# A Nanobody on the Strands of a WYL Domain: A Case Study in Side-Chain Choice

The target was a WYL domain-containing protein from Clostridia, and the chain shown may be only one domain of it. The binder was a nanobody, a single antibody domain whose loops CDR1, CDR2 and CDR3 do most of the recognition. Every structure and outcome below was computed by a prediction model, and none has been tested at the bench.

Target sequence: MKRFLRYALEHDRRIRAVFMRDGKMVQKTVHVLAFDGETVTLRAGAKGAPFTLPVGDLLSCDYARGDHGED

Starting binder sequence: EVQLVESGGGLVQPGGSLRLSCAASGYPFIDAIMGWYRQAPGKGREFVAAITGDGITNYADSVKGRFTISRDNSKNTVYLQMNSLRAEDTAVYYCAAIYLYLPGRQYWGQGTQVTVSS

Folding the sequences together gives this model.
Amino acid sequence: MKRFLRYALEHDRRIRAVFMRDGKMVQKTVHVLAFDGETVTLRAGAKGAPFTLPVGDLLSCDYARGDHGED
Amino acid sequence: EVQLVESGGGLVQPGGSLRLSCAASGYPFIDAIMGWYRQAPGKGREFVAAITGDGITNYADSVKGRFTISRDNSKNTVYLQMNSLRAEDTAVYYCAAIYLYLPGRQYWGQGTQVTVSS
């Protein structure tokens, strides 16, 4: 997880993720804006507000498939 | 199409225990993040618990220490062991599935009723 997030951040790779937000599971394609080893800052889409979550709330992730921002 | 079927609901006394099951089909189970939600009369659905394909769990604070989510990948089934049940746990319990690469969808079962009453 940590190496994957650092690589995605460094190479500006979008990821497909399932994460906990507001007490529920959320699935989205997101940009990784920052990663400090314990928390990750994400943004959904070009105009979404950034949000930060502990890495433990990131349940699953891999590289996004396609360049079109699929939900 | 992903299909989820819950079972194991029923009437139970306060302090009692119940185990829910949810059988999944239609997409590889190992790729699913499985969860349980519940809905009490007149309320919205609320998150109860989730488990990843590799067994990482998350729980709502209201059920921590009383409920245990588990999965058996060989049977395509997720379970919710509910202990120390209280009247406030009365709800329809829904199995949920999310797949990383099936965009825009969280899949739901039909629900199973759990009633905690003296």

Residues are numbered sequentially along each chain, not by an antibody scheme.

In the starting model, the nanobody lay against two stretches of target strand, one around R16 to V18 and M25 to Q27, the other from L59 to Y63. CDR3 supplied most of the contact. Its L100 packed on target residues R16, A17, S60, C61 and D62, and its backbone hydrogen-bonded to R16. Y101 packed on R16, D62 and R65, and its side chain hydrogen-bonded to the backbone of Y63. I98 sat on V18, M25 and Q27, while the backbones of Y99, L102 and G104 all hydrogen-bonded to Q27. P103 packed on D71. Around this loop, I33 of CDR1 rested on V18, T52 of CDR2 on L59, and the framework residues Y37 and F47 on K24 and M20. Y37 also reached the backbone of M25 through its side chain.

Each trial changed the best design so far, called the parent, and was compared with it.

## Trial 1: L100R+Y101R

The L100R+Y101R variant of the binder was predicted to lose a great deal of affinity, so the starting design remained the parent. Both mutations fell in CDR3, at the two residues with the broadest contacts. L100 had offered an oily side chain to the strands, and Y101 an aromatic ring beside R16 and R65. The variant gave no dependable model, so its new contacts are unknown. A likely reason is charge: two added arginines would have faced a surface that already carries R16 and R65.

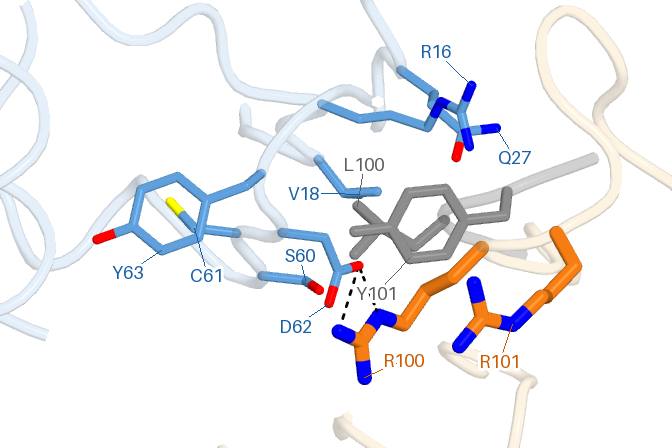
Close-up of L100R and Y101R in the binder, old side chains gray and new ones orange, with target residues R16, V18, Q27, S60, C61, D62 and Y63 in blue. Only one of the repeated predictions is pictured each time, with dashes for its possible hydrogen bonds; the discussion ignores those that don't recur across predictions.

## Trial 2: G104P

In silico, the G104P variant's affinity declined sharply relative to the parent, which stayed in place. G104 sits late in CDR3, where its backbone hydrogen-bonded to target residue Q27. No trustworthy pose emerged for the proline version. Glycine is the most flexible residue and proline among the stiffest, so the loop may have been unable to keep its shape. As the only mutation in the trial, G104P carries the whole predicted loss.

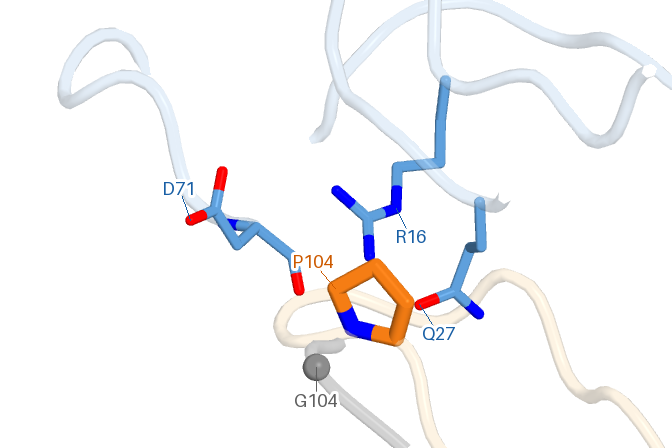
Close-up of G104P, with the variant laid onto the earlier design's pose and target residues R16, Q27 and D71 shown.

## Trial 3: I98S+Y101F+P103V

I98S+Y101F+P103V left the predicted hold of the binder on the target looser than the parent's, and the parent was kept. All three mutations were in CDR3. In the parent, I98 packed on V18, M25 and Q27, Y101 combined ring packing with a side-chain hydrogen bond to the backbone of Y63, and P103 lay on D71. The variant's own contacts could not be read with any assurance. One plausible cost is that phenylalanine lacks the hydroxyl group tyrosine uses for hydrogen bonding, but the trial cannot separate that from the other two changes.

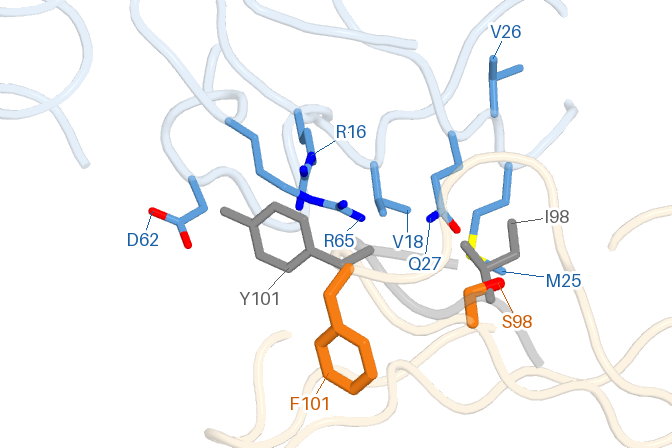
Close-up of Y101F and I98S, with target residues R16, V18, M25, V26, Q27, D62 and R65 shown.

## Trial 4: I56Y+R105G

The I56Y+R105G variant of the binder was predicted to gain a large amount of affinity, and it became the new parent. I56, in CDR2, had made no steady contact with the target. Y56 packed on target residues G56 and L59, and its side chain hydrogen-bonded to the backbone of G56. In CDR3, R105 had only grazed Q27, whereas G105 formed a backbone hydrogen bond to it. Nearby, N58 now hydrogen-bonded to D57, and Q106 packed on M25 and bonded to its backbone. The packing of P103 on D71 disappeared. The gain probably reflects tyrosine's ability to pack and hydrogen-bond at once, though the share owed to each mutation is unresolved.

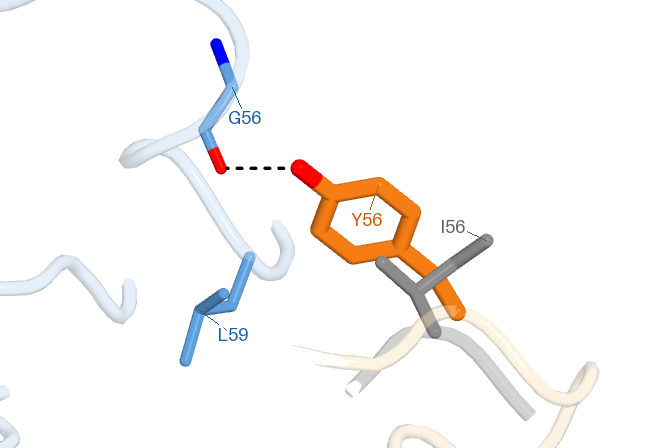
Close-up of I56Y in the binder, with target residues G56 and L59 shown.

## Trial 5: T52F+G105V

In silico, the T52F+G105V variant's affinity fell far below the parent's, and the parent did not change. T52, in CDR2, had packed on target residue L59. G105, in CDR3, had just acquired its backbone hydrogen bond to Q27. Neither replacement could be placed reliably in the model. Both new side chains are bulkier than the old ones, so crowding is a reasonable suspicion, but the trial does not show which position suffered.

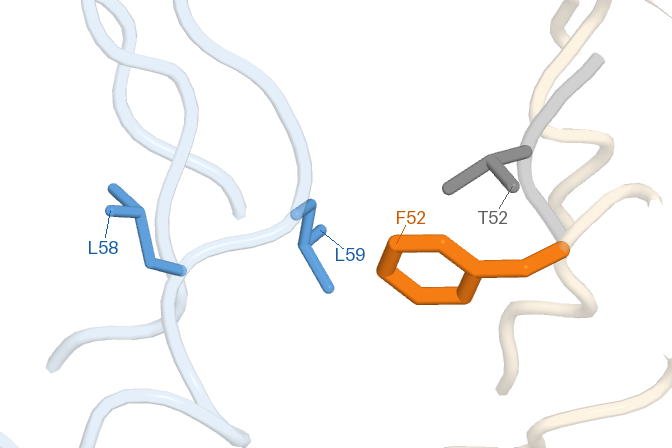
Close-up of T52F in the binder, with target residues L58 and L59 shown.

## Trial 6: L100F+L102N+G104R

L100F+L102N+G104R left the predicted hold of the binder on the target much looser than the parent's, so the parent carried on. The three mutations were spread along CDR3. L100 held the wide patch from R16 and A17 to S60, C61 and D62, the backbone of L102 hydrogen-bonded to Q27, and G104 made only slight contact with Q27. With no settled pose for the variant, the new contacts remain unknown. Phenylalanine is oily like leucine but larger and flat, and may not have fitted the same patch. The other two mutations could equally be to blame.

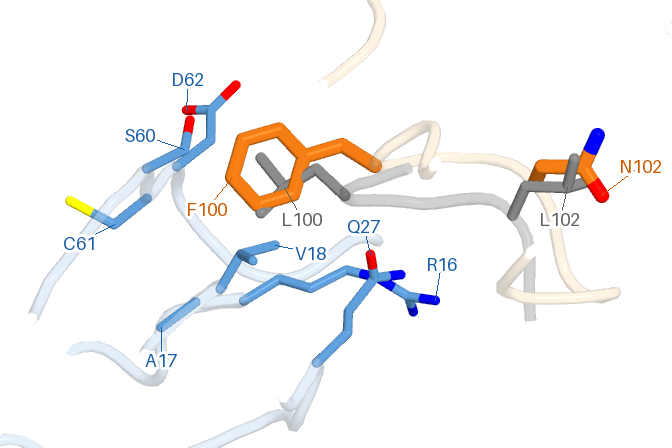
Close-up of L100F and L102N, with target residues R16, A17, V18, Q27, S60, C61 and D62 shown.

## Trial 7: I33V

The I33V variant of the binder was predicted to lose affinity, and the parent was retained. I33, in CDR1, packed on target residues V18 and S60. V33 kept V18 but not S60. Two bonds elsewhere also vanished: the backbone hydrogen bond from G105 to Q27 and the side-chain bond from Q106 to the backbone of M25. Valine is one carbon smaller than isoleucine, which probably accounts for the lost packing on S60.

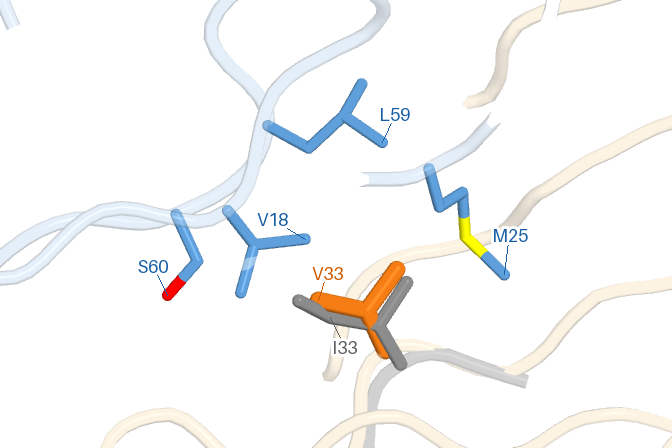
Close-up of I33V in the binder, with target residues V18, M25, L59 and S60 shown.

## Trial 8: N58I

In silico, the N58I variant's affinity improved over the parent's, and this design took over as parent. N58, in CDR2, had hydrogen-bonded to target residue D57. I58 gave up that bond and packed on D57 instead. Since this was a single mutation, the predicted gain belongs to it. The likely reason is that an oily side chain gains more from being buried here than a polar one, although the contact with D57 alone does not fully explain the result.

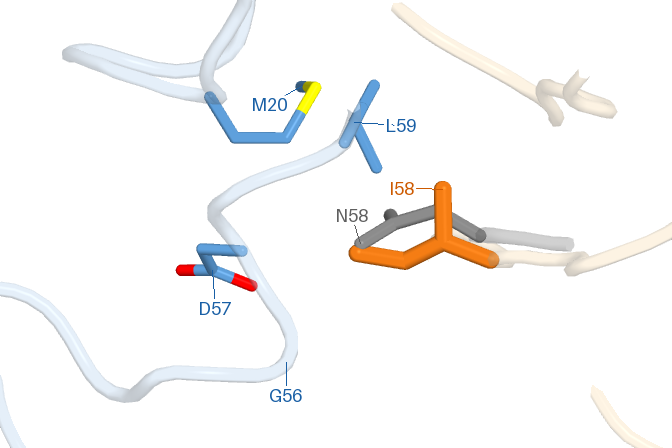
Close-up of N58I in the binder, with target residues M20, G56, D57 and L59 shown.

## Trial 9: I33V

I33V, now tried on the new parent, left the predicted hold of the binder on the target looser, and I33 stayed. Both isoleucine and valine packed on target residues V18 and L59, so the local contacts barely register the change. Further off, Y37 lost its packing on K24. The backbone bond of L100 moved from R16 to Q27, and the side-chain bond of Y101 moved from the backbone of Y63 to D62. Valine's smaller size may again have cost some packing, but why CDR3 shifted is not clear.

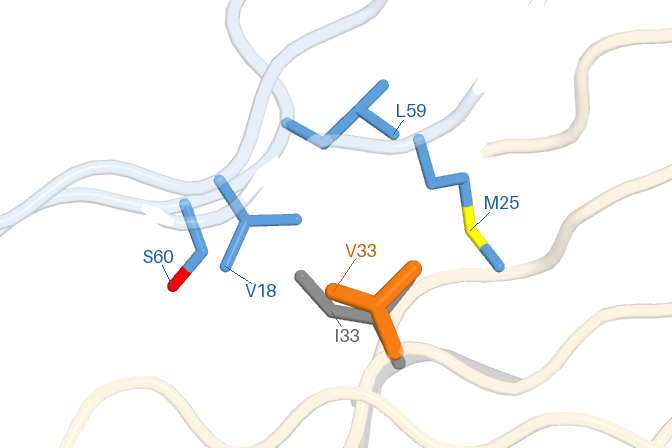
Close-up of I33V in the binder on the later parent, with target residues V18, M25, L59 and S60 shown.

## Trial 10: Y56H+I58L+L102M

The Y56H+I58L+L102M variant of the binder was predicted to lose affinity, leaving the parent as it was. In CDR2, Y56 had packed on target residues G56 and L59 and bonded to the backbone of G56, while H56 made only glancing contact with both. L58 exchanged D57 for M20 and L59. In CDR3, M102 kept the backbone hydrogen bond to Q27, but Y101 lost its packing on H68 and its backbone bond there. The smaller, more polar histidine probably could not replace tyrosine's packing, though the blame may be shared among the three.

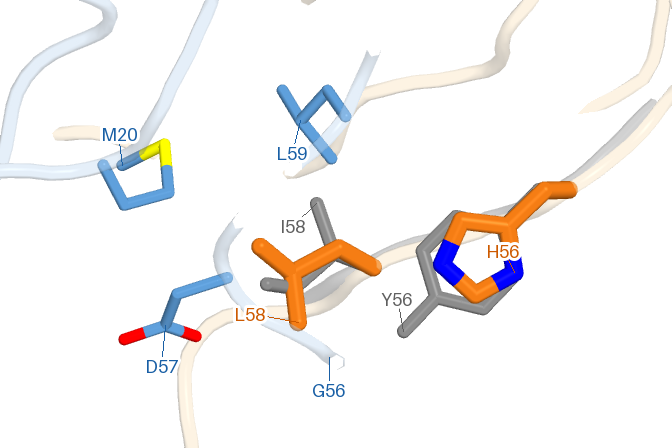
Close-up of I58L and Y56H, with target residues M20, G56, D57 and L59 shown.

## Trial 11: L102I

In silico, the L102I variant's affinity declined relative to the parent, which was kept. Position 102, in CDR3, met the target through its backbone, and the hydrogen bond to Q27 survived the mutation. L100 gained a backbone bond to Q27. Against that, Y101 lost its contacts with H68, and Q106 lost its side-chain bond to the backbone of M25. Isoleucine is branched closer to the backbone than leucine, which may have nudged the loop.

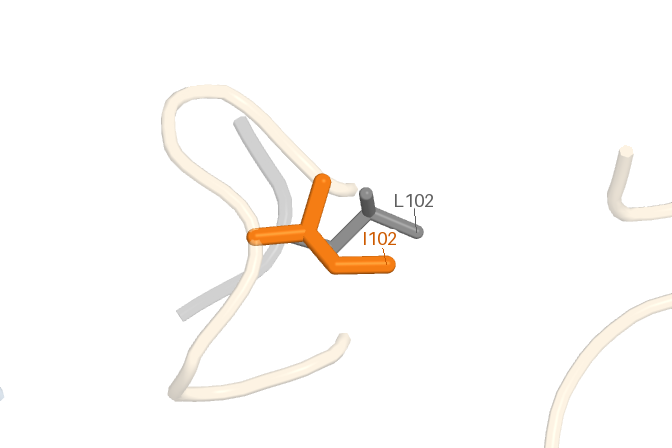
Close-up of L102I in the binder, where no target residue is close enough to be drawn.

## Trial 12: P28T+L102I

P28T+L102I left the predicted hold of the binder on the target much looser than the parent's, so neither mutation was carried forward. P28, in CDR1, made no steady contact with the target, and T28 made none either. I102 again kept its backbone hydrogen bond to Q27, and G104 gained one. The contacts of Y101 with H68 and the bond from Q106 to M25 were lost, much as with L102I alone. The contacts therefore do not explain why the pair fared worse than the single mutation.

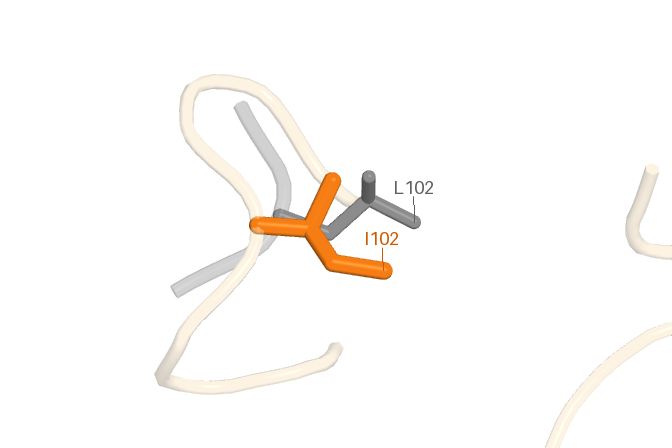
Close-up of L102I in the variant that also carried P28T, where no target residue is close enough to be drawn.

## Trial 13: T52N+Y99W+L102I

The T52N+Y99W+L102I variant of the binder was predicted to gain affinity, and it became the parent. In CDR2, T52 had packed on target residue L59, whereas the side chain of N52 hydrogen-bonded to the backbone of L59. In CDR3, W99 and I102 both kept their backbone bonds to Q27. I33 added packing on S60, Y37 on M25 and A50 on L59, while Y56 lost L59 and Y101 lost H68. Asparagine's polar side chain may have helped by reaching the strand backbone. L102I alone had been predicted to weaken the previous parent, so the gain depended on its companions, but their shares cannot be divided.

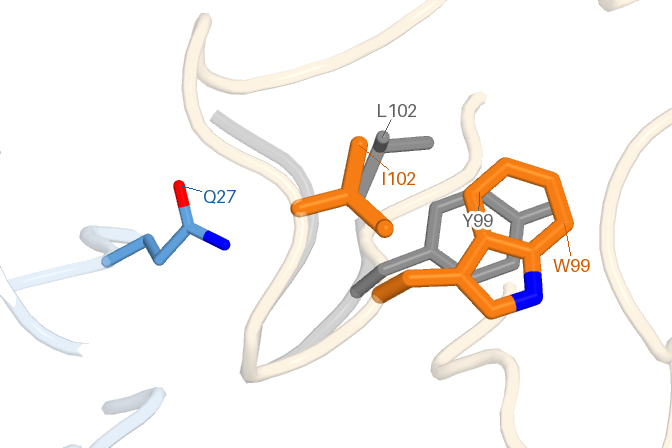
Close-up of Y99W and L102I in the binder, with target residue Q27 shown.

## Trial 14: I33V

In silico, the I33V variant's affinity was about on par with the parent's, and the parent was kept. V33 still packed on target residues V18 and L59 but lost S60. The same mutation had been predicted to weaken two earlier parents. Perhaps the fuller packing around it now absorbed the loss of one carbon, but the contacts do not settle the matter.

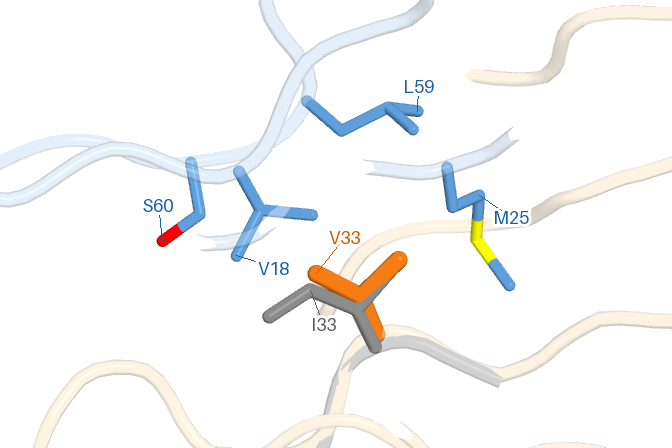
Close-up of I33V on the parent carrying N52, W99 and I102, with target residues V18, M25, L59 and S60 shown.

## Trial 15: I33V+Q106T

I33V+Q106T left the predicted hold of the binder on the target about as it was, and the parent did not change. V33 again lost only S60. At the end of CDR3, Q106 had packed on target residue M25 and bonded to its backbone through its side chain, while the shorter T106 merely brushed M25. Threonine probably could not reach as far as glutamine. With I33V alone also level, the contact made by Q106 appears to contribute little in this setting.

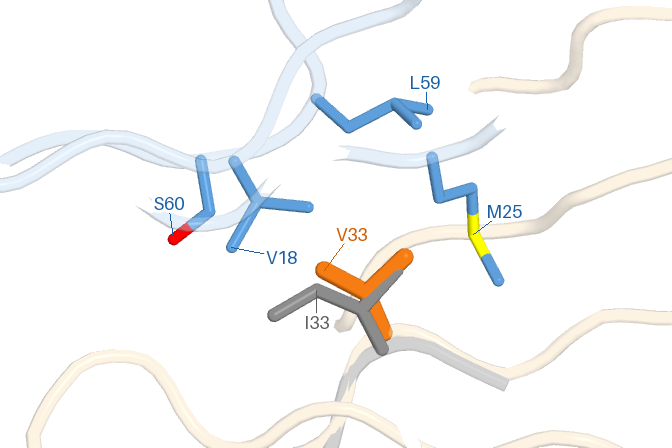
Close-up of I33V in the variant that also carried Q106T, with target residues V18, M25, L59 and S60 shown.

## Trial 16: A96I+I98F+P103L

The A96I+I98F+P103L variant of the binder was predicted to lose much of its affinity, and the parent stood. All three mutations lay in CDR3. I96 touched target residue M25 as lightly as A96 had, F98 kept all three partners of I98, and L103 lost a faint contact with R16. The larger changes came next door: Y101 lost its bond to the backbone of Y63 and its packing on R65, and I102 lost its backbone bond to Q27. Three larger side chains may have pushed the loop out of place, but no single one can be held responsible.

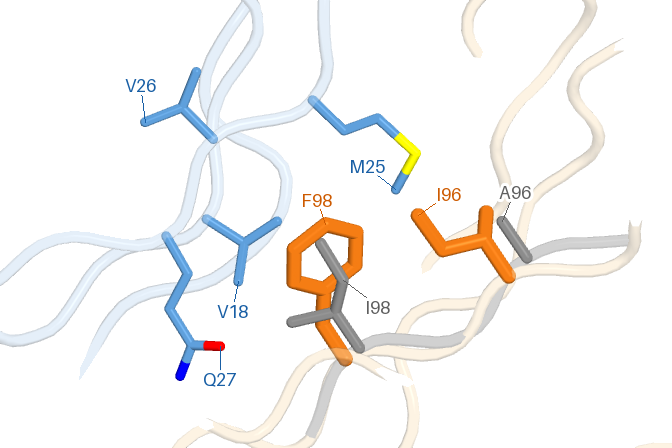
Close-up of I98F and A96I, with target residues V18, M25, V26 and Q27 shown.

## Trial 17: I58H+Y101D+G105Y

In silico, the I58H+Y101D+G105Y variant's affinity dropped far below the parent's, which remained. In CDR2, H58 kept target residues M20 and L59 but lost D57. In CDR3, D101 formed a salt bridge with R16, yet gave up the packing on D62 and R65 and the bond to the backbone of Y63. Y105 lost the backbone bond to Q27, as did L100 and I102. Aspartate can pair with R16, but it is also negatively charged like nearby D62, and it lacks tyrosine's ring. The effects of the three mutations were not separated.

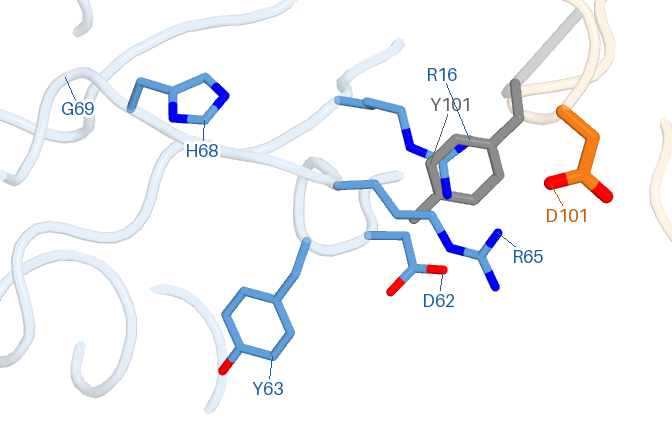
Close-up of Y101D in the binder, with target residues R16, D62, Y63, R65, H68 and G69 shown.

## Trial 18: Y101T+I102L

Y101T+I102L left the predicted hold of the binder on the target much looser than the parent's, and neither mutation was kept. T101 retained only a trace of contact with target residue R16, losing D62, R65 and the bond to the backbone of Y63. L102 and G105 both lost their backbone bonds to Q27. Threonine has a hydroxyl but no ring, so it probably could not span the same surface. Some of the loss may still belong to I102L.

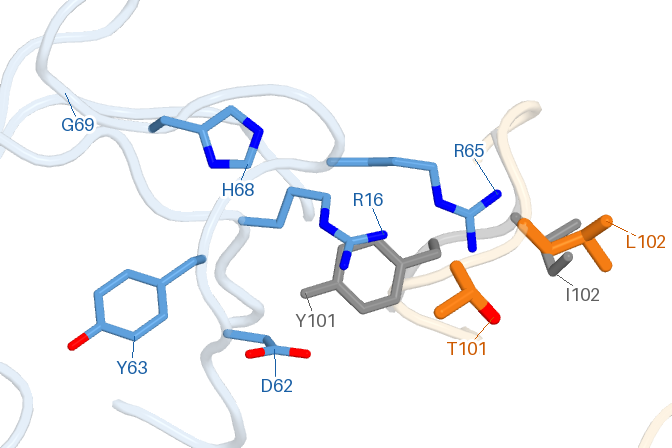
Close-up of Y101T and I102L, with target residues R16, D62, Y63, R65, H68 and G69 shown.

## Trial 19: I58N+Y101G

The I58N+Y101G variant of the binder was predicted to lose a large share of its affinity, and the parent again held its place. N58 packed on target residue L59 and bonded to the backbone of G56, but gave up M20 and D57. G101 formed a backbone bond to Q27 and lost everything the tyrosine side chain had reached. L100 lost its backbone bonds to R16 and Q27. Glycine has no side chain to pack with, a probable part of the loss, though I58N may have added to it.

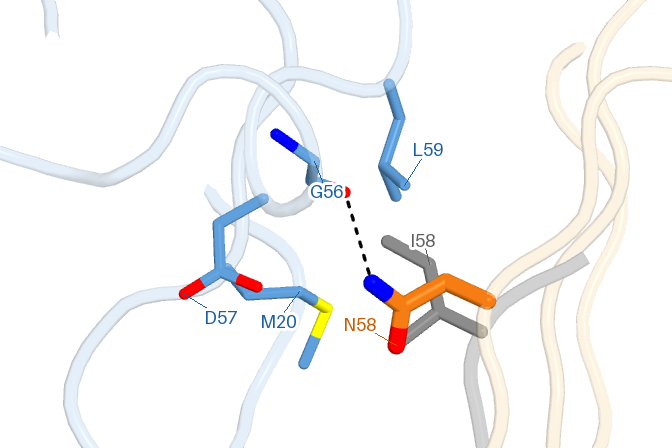
Close-up of I58N in the binder, with target residues M20, G56, D57 and L59 shown.

## The final design

The best design was the one from trial 13, predicted to bind far more strongly than the starting nanobody. It carried T52N, I56Y, N58I, Y99W, L102I and R105G.

Final binder sequence: EVQLVESGGGLVQPGGSLRLSCAASGYPFIDAIMGWYRQAPGKGREFVAAINGDGYTIYADSVKGRFTISRDNSKNTVYLQMNSLRAEDTAVYYCAAIWLYIPGGQYWGQGTQVTVSS

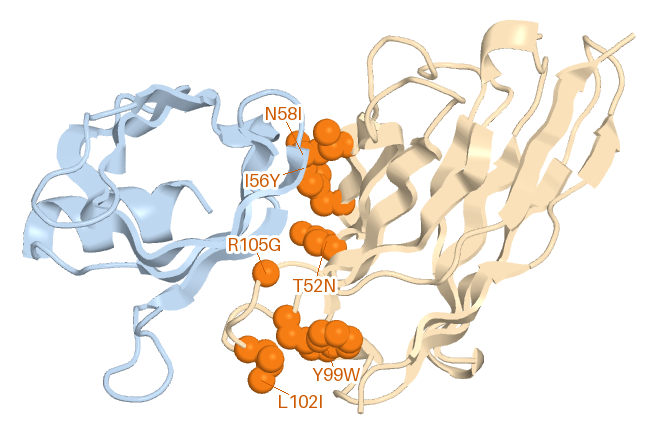
The whole final complex, target in pale blue and binder in pale orange, with the side chains that differ from the start as orange spheres.

## What this target wants from a binder

The predictions favor a CDR3 that lies along the target's strands, with oily side chains at its center and its backbone bonded to R16 and Q27. At position 100 they favor leucine; arginine and phenylalanine both appeared in variants that fared much worse, though always with other mutations. At 101 they favor tyrosine, which packs on R16, D62 and R65 and reaches the backbone of Y63. Arginine, phenylalanine, aspartate, threonine and glycine all came in losing variants, again never alone. Isoleucine at 98 suits V18 and M25, and neither serine nor phenylalanine appeared in a variant that did better.

Glycine looks best at 104, where proline alone was predicted to be very costly. It also looks best at 105, although valine and tyrosine were tried there only in company. Position 102 works mainly through its backbone, and isoleucine there paid off only alongside N52 and W99.

In CDR2, the predictions favor tyrosine at 56, to pack on and bond to G56, and isoleucine at 58, against M20, D57 and L59. The step from asparagine to isoleucine at 58 is the clearest single gain. Asparagine at 52 can bond to the backbone of L59, but its own contribution was never isolated. Position 33 calls for a mid-sized oily residue: isoleucine was preferred early on, and valine was its equal in the last parent. Q106 seems replaceable there too.

What the predictions advise against is extra charge at 100 or 101, the loss of the ring at 101, and stiff or bulky residues at the CDR3 glycines. Keeping a contact was no guarantee either, since some variants held on to their local contacts and were still predicted to bind less well.